# Reading an antibody interface with a DUF6504 protein

Our starting design is an antibody Fv, modelled against a DUF6504 domain-containing protein from Anaerolineae. Every structure and binding effect we will see comes from computation, not experiment.

The target: MTRLWKNQVIYVLSLDAQPASFRWRGRSHRITHISERRRIDKYWWRDRIWRDYYTVLTHTNMLVEIYHDLLTDHWYLQRVYD

The starting design: VH: EVQLVESGGGLVQPGKSLKLSCEASGFKISDYSLHWVRQAPGRGLESVAYIKRGGWPTKYADAVKGRFTVSRDNAKNLLFLQMNILKSEDTAMYYCARGENILKYWGQGTMVTVSS VL: DIQMTQSPSSLPASLGDRVTINCQASQDIDSLLNWYQQKPGKAPKLLIYYDDVLHDGVPSRFSGSGSGRDSSFTISSLESEDIGSYYCQQVFAGELTFGPGTKLEIK

Predicted complex (target, then binder):
Amino acid sequence: MTRLWKNQVIYVLSLDAQPASFRWRGRSHRITHISERRRIDKYWWRDRIWRDYYTVLTHTNMLVEIYHDLLTDHWYLQRVYD
Amino acid sequence: EVQLVESGGGLVQPGKSLKLSCEASGFKISDYSLHWVRQAPGRGLESVAYIKRGGWPTKYADAVKGRFTVSRDNAKNLLFLQMNILKSEDTAMYYCARGENILKYWGQGTMVTVSS
Amino acid sequence: DIQMTQSPSSLPASLGDRVTINCQASQDIDSLLNWYQQKPGKAPKLLIYYDDVLHDGVPSRFSGSGSGRDSSFTISSLESEDIGSYYCQQVFAGELTFGPGTKLEIK
Repeated sequence: MTRLWKNQVIYVLSLDAQPASFRWRGRSHRITHISERRRIDKYWWRDRIWRDYYTVLTHTNMLVEIYHDLLTDHWYLQRVYD
Repeated sequence: EVQLVESGGGLVQPGKSLKLSCEASGFKISDYSLHWVRQAPGRGLESVAYIKRGGWPTKYADAVKGRFTVSRDNAKNLLFLQMNILKSEDTAMYYCARGENILKYWGQGTMVTVSS
Repeated sequence: DIQMTQSPSSLPASLGDRVTINCQASQDIDSLLNWYQQKPGKAPKLLIYYDDVLHDGVPSRFSGSGSGRDSSFTISSLESEDIGSYYCQQVFAGELTFGPGTKLEIK
């Protein structure tokens, strides 16, 4: 079962511009595997959306989708997969 | 191969200005965040300026605020540090480093000496 | 602002020794701490990130640990190539603060 988190802000440690860990709701989660990465660059003529999305597996085997907003340099949690 | 090469260091009198350059190769500078990190002789490391991958200069150490400006030229793949109103305590090796919060790639540095 | 301390500031050691360097932050940093090695005349080199994750290509004799405000860095058996200075770096709350460093020397 998939849960959407309404783009909650997270703090990410990056290595080589890829996420190595994220901190969410007072806990750090180490990323052990990145199964998918995709970049979205849309609406350049108005409210541009420029994001890197990552589907990641944590050390506790949680599957999560996070994204990096390339306009603001903020990271967000989008989804926790069940 | 990722490389960072600093240049523009030298001997300069207090109160003068100096502009450092960092040439990046093996990657596009617009895709990564970068720091200028300095090390005074016999001293530890200090990040003095940080520019985010989106091009926003976002942070300066208190000791250099108002005097130093980080900028970049994406077309030429260059990072700059403009240093104004130099003081003797700015004497240091200046490194450029690639990373947001984990600094994996470093240049070999350029030495800045501020002395009368 | 997060203050960082390291101990010891200078560490004479013999080849083959187990060496431990400690780092303490002024507040809980939730394992958001990296370790760097700097050999004389060279740029720093990343060794460990997130308290205990060994960066690729770093020998397994290096290790790290930490919880709360405290982190430590260990060399299980010192080799001559390990001489240099070691810096911790906290990255909690988006600020990068280096510790003052530990100079590791052969006795």

Numbering is sequential along each chain. The heavy-chain CDR-H3 loop lies along the target strand from Tyr11 to Leu15, with heavy-chain Arg98 and Lys104 pairing with target Asp16. The light chain covers target Leu13 and reaches Ser21, Arg23 and Arg30, while CDR-H2 meets target Leu70 and Asp73. Each trial alters the best design so far, which we call the working design.

## Heavy-chain Y50L

We begin in CDR-H2, where heavy-chain Tyr50 only grazes target Asp73. Against the working design, Y50L is predicted to leave a poorer binder. The variant has no reliable pose, and so faint a contact hardly explains the loss. Perhaps the ring supports the neighbouring loops.

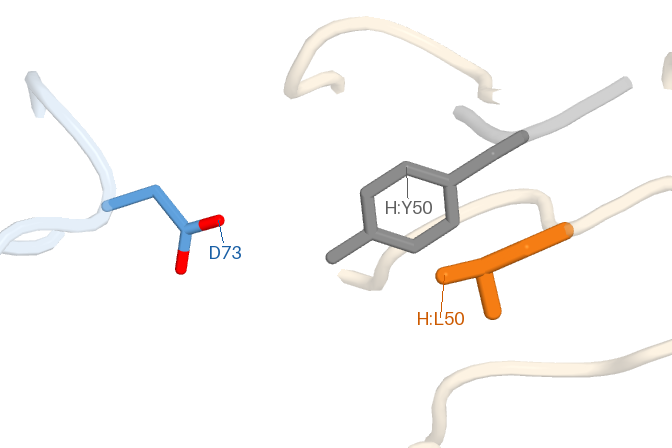
Heavy-chain Y50L near target Asp73, with the old side chain gray, the new one orange and target residues blue. Here and below, any dashes link polar atoms that lie close in one sampled model; some don't hold up in repeat predictions, and the text doesn't count them.

## Light-chain D30S

Light-chain Asp30, in CDR-L1, rests against target Arg23 and forms a salt bridge with it. With serine here, predicted binding is far looser, and no dependable pose emerges. Serine is shorter and neutral, so this design may rely on an acid facing that arginine.

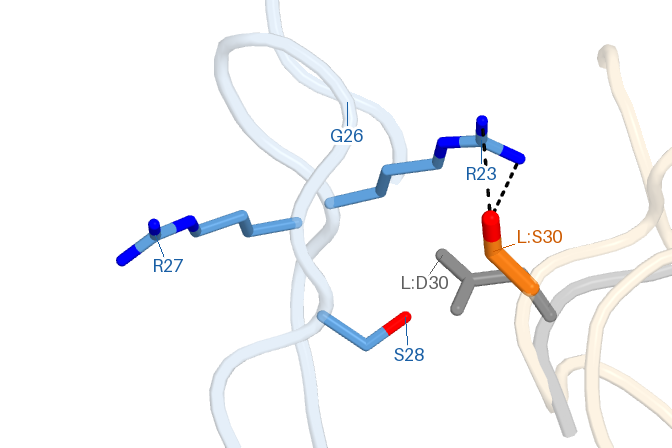
Light-chain D30S with target Arg23, Gly26, Arg27 and Ser28.

## Heavy-chain I102R

In CDR-H3, heavy-chain Ile102 nestles against target Leu13, Ser14 and Leu15. One would expect the I102R variant to bind much more weakly than the working design. Its placement is uncertain, but a long, charged side chain probably fits badly against two leucines.

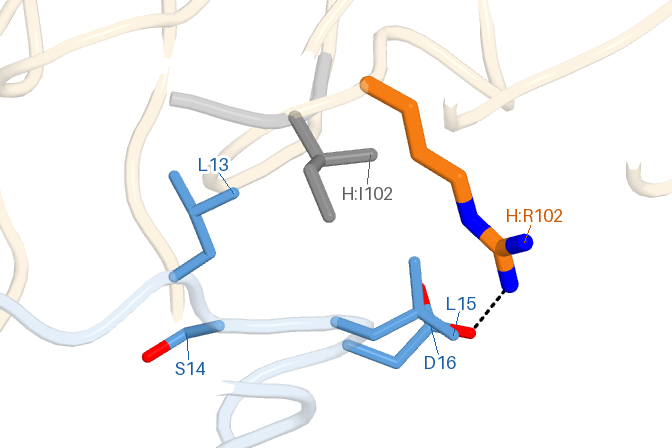
Heavy-chain I102R beside target Leu13 through Asp16.

## Heavy-chain S33P + N101I, light-chain L32F + F92W

Heavy-chain Ser33 brushes target Asp73, while heavy-chain Asn101 hydrogen-bonds to target Tyr11 and the backbone of Val12 and Ser14, and touches Leu13. Light-chain Leu32 contacts target Tyr11 and Leu13, and light-chain Phe92 contacts target Arg23.

The short prediction for this set: much worse binding. There is no trustworthy pose. Isoleucine cannot make asparagine's side-chain hydrogen bonds, which makes it a suspect, but we cannot separate the four replacements.

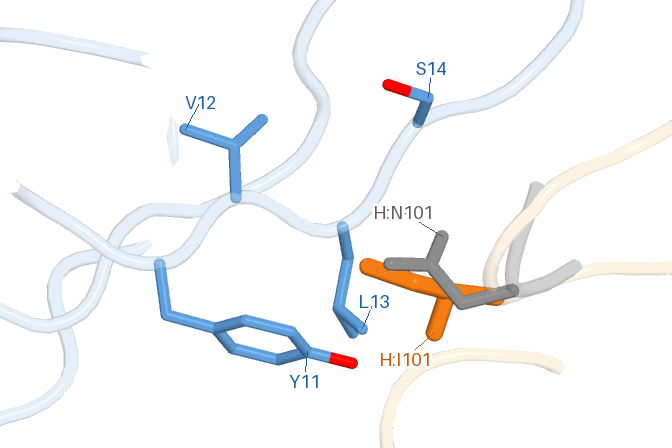
Heavy-chain N101I, laid onto the earlier design's pose, with target Tyr11 through Ser14.

## Heavy-chain R53T

Heavy-chain Arg53, in CDR-H2, pairs with target Asp52 and leans on Leu70, but also sits near the like charge of target Arg39. R53T may make the binder less potent, by this prediction. Threonine keeps no steady contact. Heavy-chain Trp56 picks up target Leu70 and light-chain Val53 meets target Arg30, apparently without making up for arginine's reach and charge.

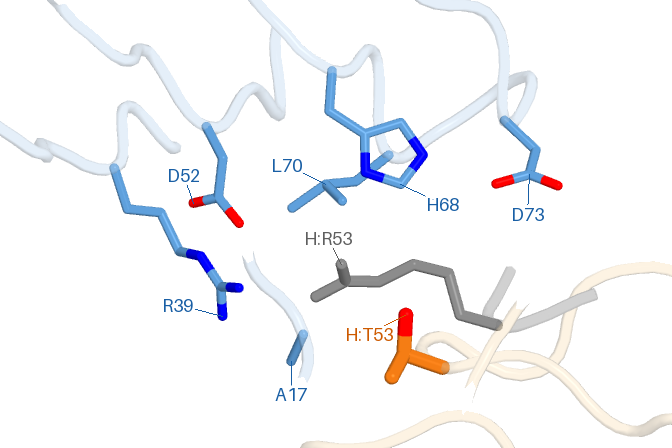
Heavy-chain R53T with target residues including Arg39, Asp52, Leu70 and Asp73.

## Light-chain Y49Q

Light-chain Tyr49 is a framework residue lying against target Leu15. Against the working design, Y49Q is predicted to leave a far poorer binder. The variant finds no convincing pose. A flexible, polar glutamine is probably a poor substitute for a ring covering leucine.

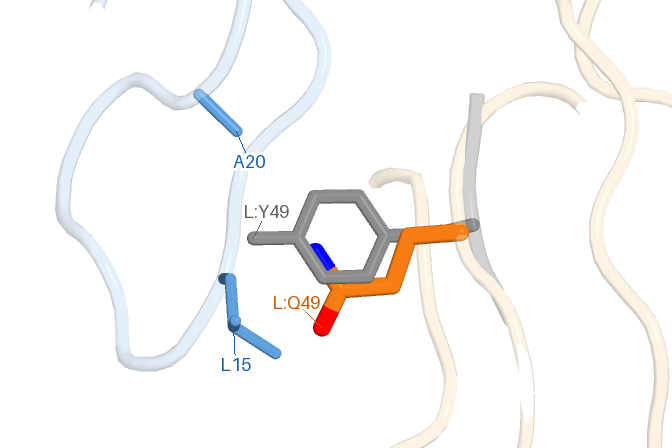
Light-chain Y49Q, laid onto the earlier design's pose, with target Leu15 and Ala20.

## Light-chain L32W

We return to light-chain Leu32 in CDR-L1, touching target Tyr11 and Leu13. With tryptophan here, predicted binding is tighter, and this becomes the working design.

The indole keeps both contacts, extends to target Val12, Ser21, Phe22 and Arg23, and hydrogen-bonds to Ser21 and Ser28. Light-chain Tyr50 and the light-chain Phe92 backbone gain hydrogen bonds to target Ser21 and Arg23 respectively, though heavy-chain Asn101 loses its bond to target Tyr11. A broad ring with a polar group seems to suit this partly greasy, partly polar surface.

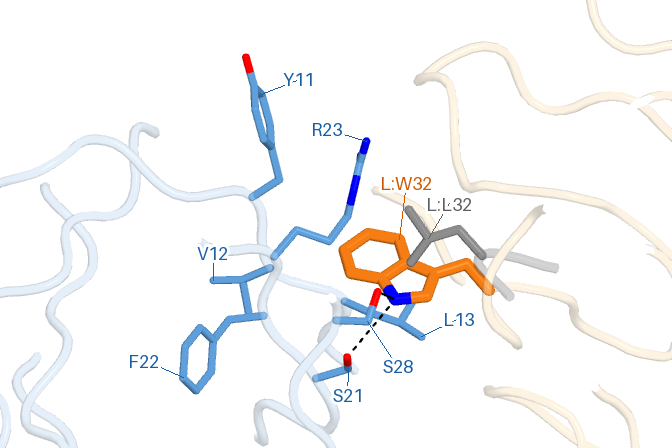
Light-chain L32W with target Tyr11 through Leu13, Ser21 through Arg23, and Ser28.

## Heavy-chain S33R

Heavy-chain Ser33, in CDR-H1, scarcely reaches target Asp73. One would expect the S33R variant to bind more tightly, so we carry it forward. Arginine forms a salt bridge with that aspartate. This likely explains the gain, and the added positive charge may also offset nearby heavy-chain Glu100.

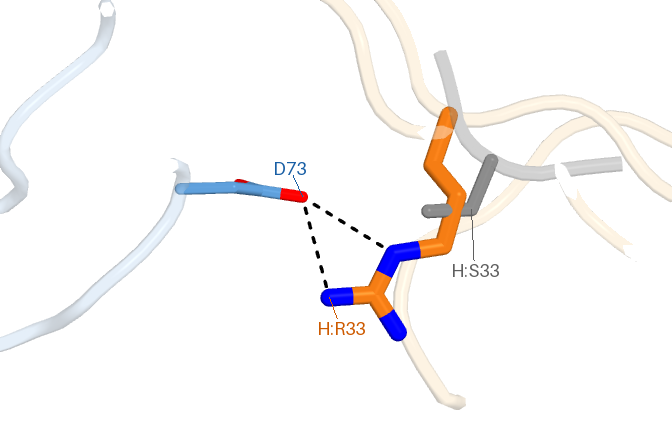
Heavy-chain S33R with target Asp73.

## Heavy-chain K28T

Heavy-chain Lys28, also in CDR-H1, has no lasting contact with the target. The short prediction for K28T: likely no change. Threonine makes none either, so the position appears to lie outside the interface. We keep lysine.

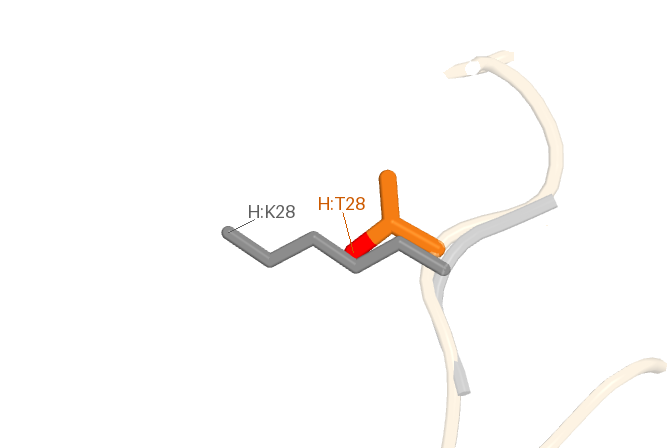
Heavy-chain K28T, with no target residue close enough to draw.

## Heavy-chain G54S, light-chain W32Y + V91A + A93D

Heavy-chain Gly54 grazes target Leu71. Light-chain Trp32 spans the target's Tyr11 and Ser21 strands, light-chain Val91 touches target Leu13, and light-chain Ala93 has no steady partner. Together, these replacements are predicted to make the binder more potent, and all four enter the working design.

Heavy-chain Ser54 hydrogen-bonds to the target's Leu71 backbone. Light-chain Tyr32 covers target Tyr11, Leu13, Ser21 and Arg23, bonding to Ser21. The light-chain Ala91 backbone bonds to target Tyr11, which light-chain Asp93 just brushes.

Elsewhere, heavy-chain Asn101 regains target Tyr11, heavy-chain Lys104 settles against target Asp16, and light-chain Asp30 renews its salt bridge to target Arg23, while light-chain Phe92 loses its backbone bond. Better polar pairing may explain the gain, but the credit belongs to the group.

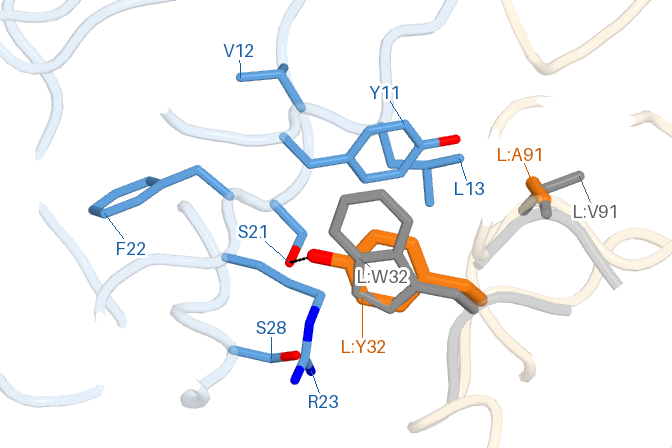
Light-chain W32Y + V91A with target residues including Tyr11, Leu13, Ser21 and Arg23.

## Heavy-chain K52Y, light-chain D30E + Y32P + F92L

Heavy-chain Lys52 rests on target Asp73. Light-chain Asp30, Tyr32 and Phe92 all meet target Arg23, with the aspartate also bonding to target Ser28 and the tyrosine to target Ser21. Against the working design, this set is predicted to leave a far poorer binder.

Heavy-chain Tyr52 still touches target Asp73. However, light-chain Pro32 retains only target Leu13, and light-chain Glu30 and Leu92 merely skim target Arg23. Light-chain Tyr50 shifts its hydrogen bond from target Ser21 to Ser28. The thinned light-chain contact is a plausible collective cause.

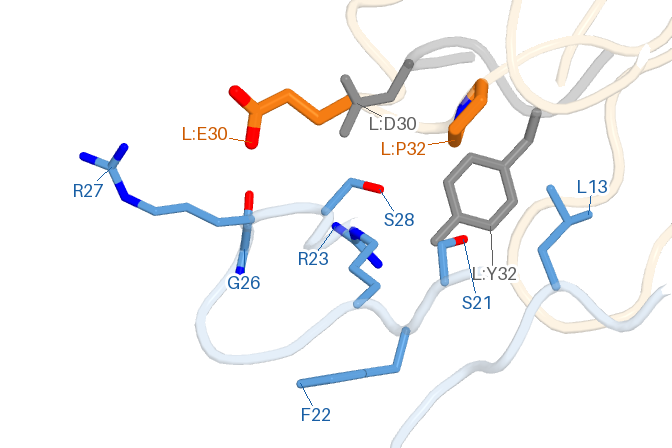
Light-chain Y32P + D30E with target residues including Leu13, Ser21, Arg23 and Ser28.

## Heavy-chain S30Y + R33M + E100G + N101D

Heavy-chain Ser30 grazes target Trp50. Heavy-chain Arg33 pairs with target Asp73, heavy-chain Glu100 sits near that same acid, and heavy-chain Asn101 bonds along the target's Tyr11 strand. With these replacements, predicted binding is far looser.

No reliable pose remains. Methionine cannot form a salt bridge, and aspartate lacks asparagine's hydrogen-bond donor. Either could matter, as could the other two replacements.

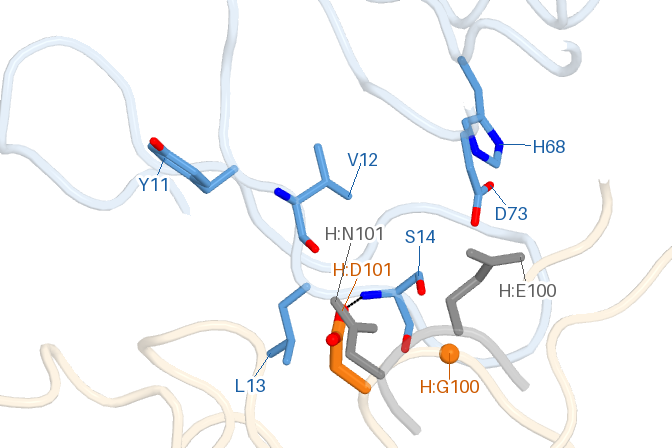
Heavy-chain N101D + E100G with target Tyr11 through Ser14, His68 and Asp73.

## Light-chain G94L

In CDR-L3, light-chain Gly94 hydrogen-bonds through its backbone to target Tyr11. One would expect the G94L variant to bind about as tightly as the working design.

Leucine now leans on that tyrosine, and the light-chain Asp93 backbone takes over the bond. Light-chain Tyr32 and Phe92 add contacts, while light-chain Asp30 loses its salt bridge to target Arg23. The changes seem to cancel, suggesting that this bridge is not always essential. Glycine stays.

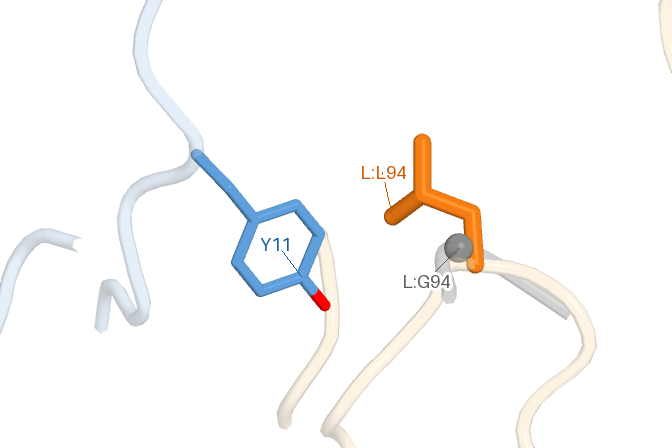
Light-chain G94L with target Tyr11.

## Heavy-chain K52P + R53S, light-chain Y32D + G94R

Heavy-chain Lys52 touches target Asp73, and heavy-chain Arg53 now pairs with that acid while lying against target Trp50 and Leu70. Light-chain Tyr32 covers two target strands, and light-chain Gly94 bonds to target Tyr11. The short prediction here: much worse binding.

Heavy-chain Pro52 still touches target Asp73, but heavy-chain Ser53 keeps only target Trp50. New salt bridges link light-chain Asp32 to target Arg23, light-chain Arg94 to target Asp73, and heavy-chain Asp31 to target Arg39. These apparently cannot repay the lost packing, though no single replacement is isolated.

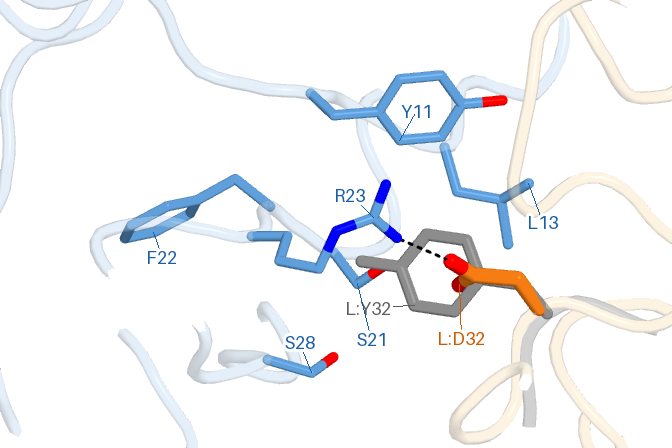
Light-chain Y32D with target residues including Tyr11, Leu13, Ser21 and Arg23.

## Light-chain Y49F

Light-chain Tyr49 now touches both target Leu15 and Ala20. Y49F is predicted to leave the binder about equally potent. Phenylalanine keeps the leucine contact and drops the alanine. Taken with the glutamine trial, this suggests that the ring matters and the hydroxyl is dispensable. We keep tyrosine.

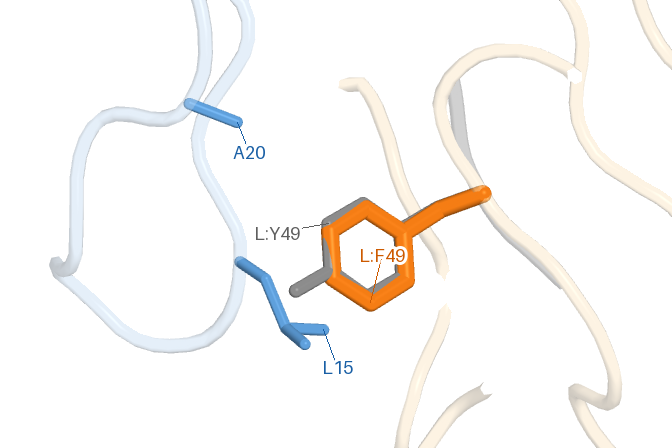
Light-chain Y49F with target Leu15 and Ala20.

## Heavy-chain D31G + R98L + Y105V, light-chain Y50V

Heavy-chain Asp31 brushes target Trp50. Heavy-chain Arg98 pairs with target Asp16, which heavy-chain Tyr105 grazes. Light-chain Tyr50 covers target Leu13, Ser21 and Arg30, bonding to the serine. Against the working design, this set is predicted to leave a far poorer binder.

None of the new heavy-chain residues holds a steady contact, light-chain Val50 keeps only target Leu13, and light-chain Asp30 loses its salt bridge. Heavy-chain Arg53 and Glu100 gain hydrogen bonds, but the combined loss of charge pairs and aromatic cover probably outweighs them.

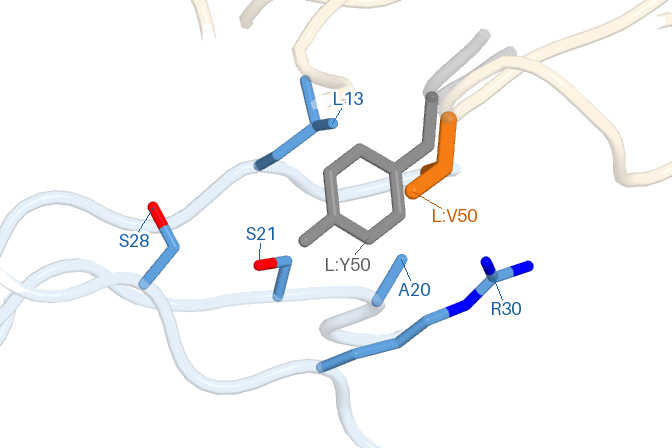
Light-chain Y50V with target Leu13, Ala20, Ser21, Ser28 and Arg30.

## Light-chain H55F

Light-chain His55, in CDR-L2, only just reaches target Leu15. With phenylalanine here, predicted binding is on par with the working design. The new ring does settle against the leucine, which may already be well covered by other binder residues. Histidine stays.

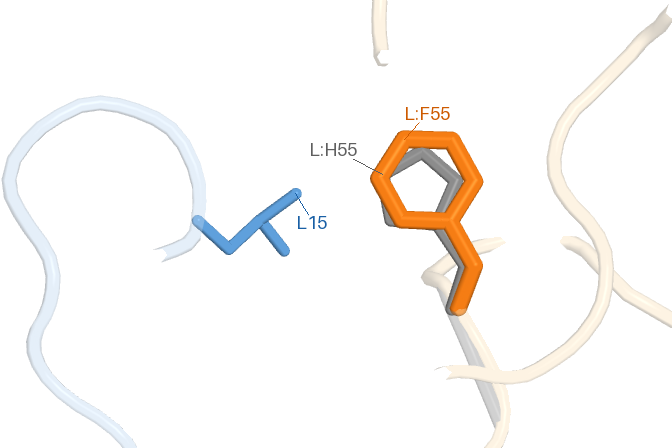
Light-chain H55F with target Leu15.

## Light-chain V53L

Light-chain Val53, also in CDR-L2, skims target Arg30. One would expect the V53L variant to bind just as tightly as the working design. Leucine brushes target Ala20 and Arg30, and light-chain Leu46 gains contact with target Leu15. These additions seem too marginal to matter, and we keep valine.

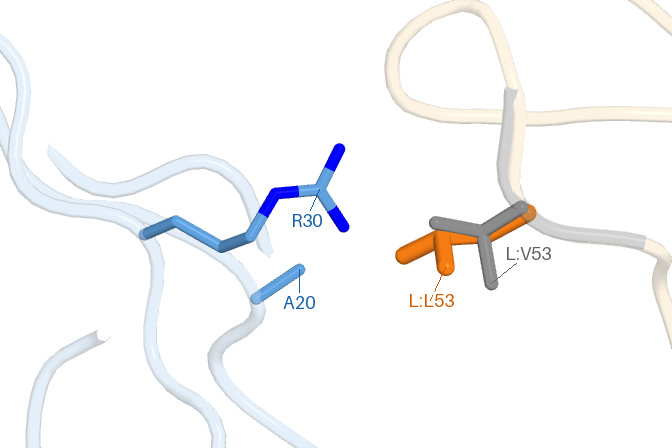
Light-chain V53L with target Ala20 and Arg30.

## What this target wants

The best design carries heavy-chain S33R + G54S and light-chain L32Y + V91A + A93D. It is predicted to bind far better than the start, with a confidently modelled interface.

Its sequence: VH: EVQLVESGGGLVQPGKSLKLSCEASGFKISDYRLHWVRQAPGRGLESVAYIKRSGWPTKYADAVKGRFTVSRDNAKNLLFLQMNILKSEDTAMYYCARGENILKYWGQGTMVTVSS VL: DIQMTQSPSSLPASLGDRVTINCQASQDIDSYLNWYQQKPGKAPKLLIYYDDVLHDGVPSRFSGSGSGRDSSFTISSLESEDIGSYYCQQAFDGELTFGPGTKLEIK

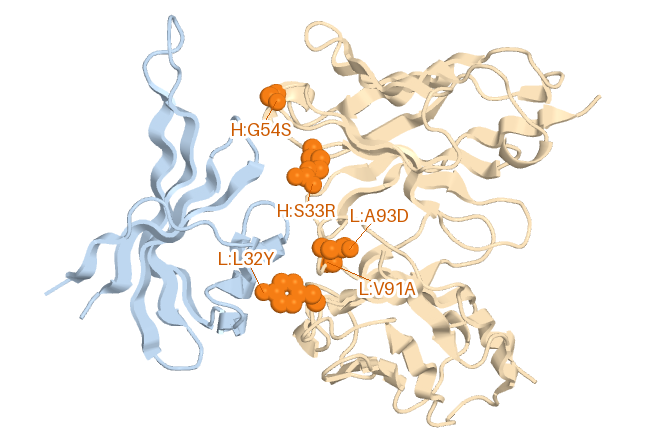
The final complex, target pale blue and binder pale orange, with side chains that differ from the start as orange spheres.

The predictions favor hydrophobic cover over target Leu13 and Leu15, supplied by heavy-chain Ile102 and an aromatic ring at light-chain 49. At light-chain 32 they favor a large ring that can hydrogen-bond, either tryptophan or tyrosine. They also support keeping light-chain Tyr50 and the strand-binding amide of heavy-chain Asn101, although those were replaced only in groups.

Around this centre, they favor matching charges: arginines at heavy-chain 33 and 53 for target Asp73, and aspartate at light-chain 30 near target Arg23. The best design also pairs heavy-chain Arg98 and Lys104 with target Asp16, and light-chain Asp52 with target Arg30.

Heavy-chain 28 and light-chain 53, 55 and 94 each tolerate a replacement without predicted gain, whereas heavy-chain Tyr50 seems worth keeping despite its faint contact. Above all, the predictions argue against putting charged or strongly polar side chains on the target's leucine patch, and against giving up the rings that cover it, even in exchange for new salt bridges.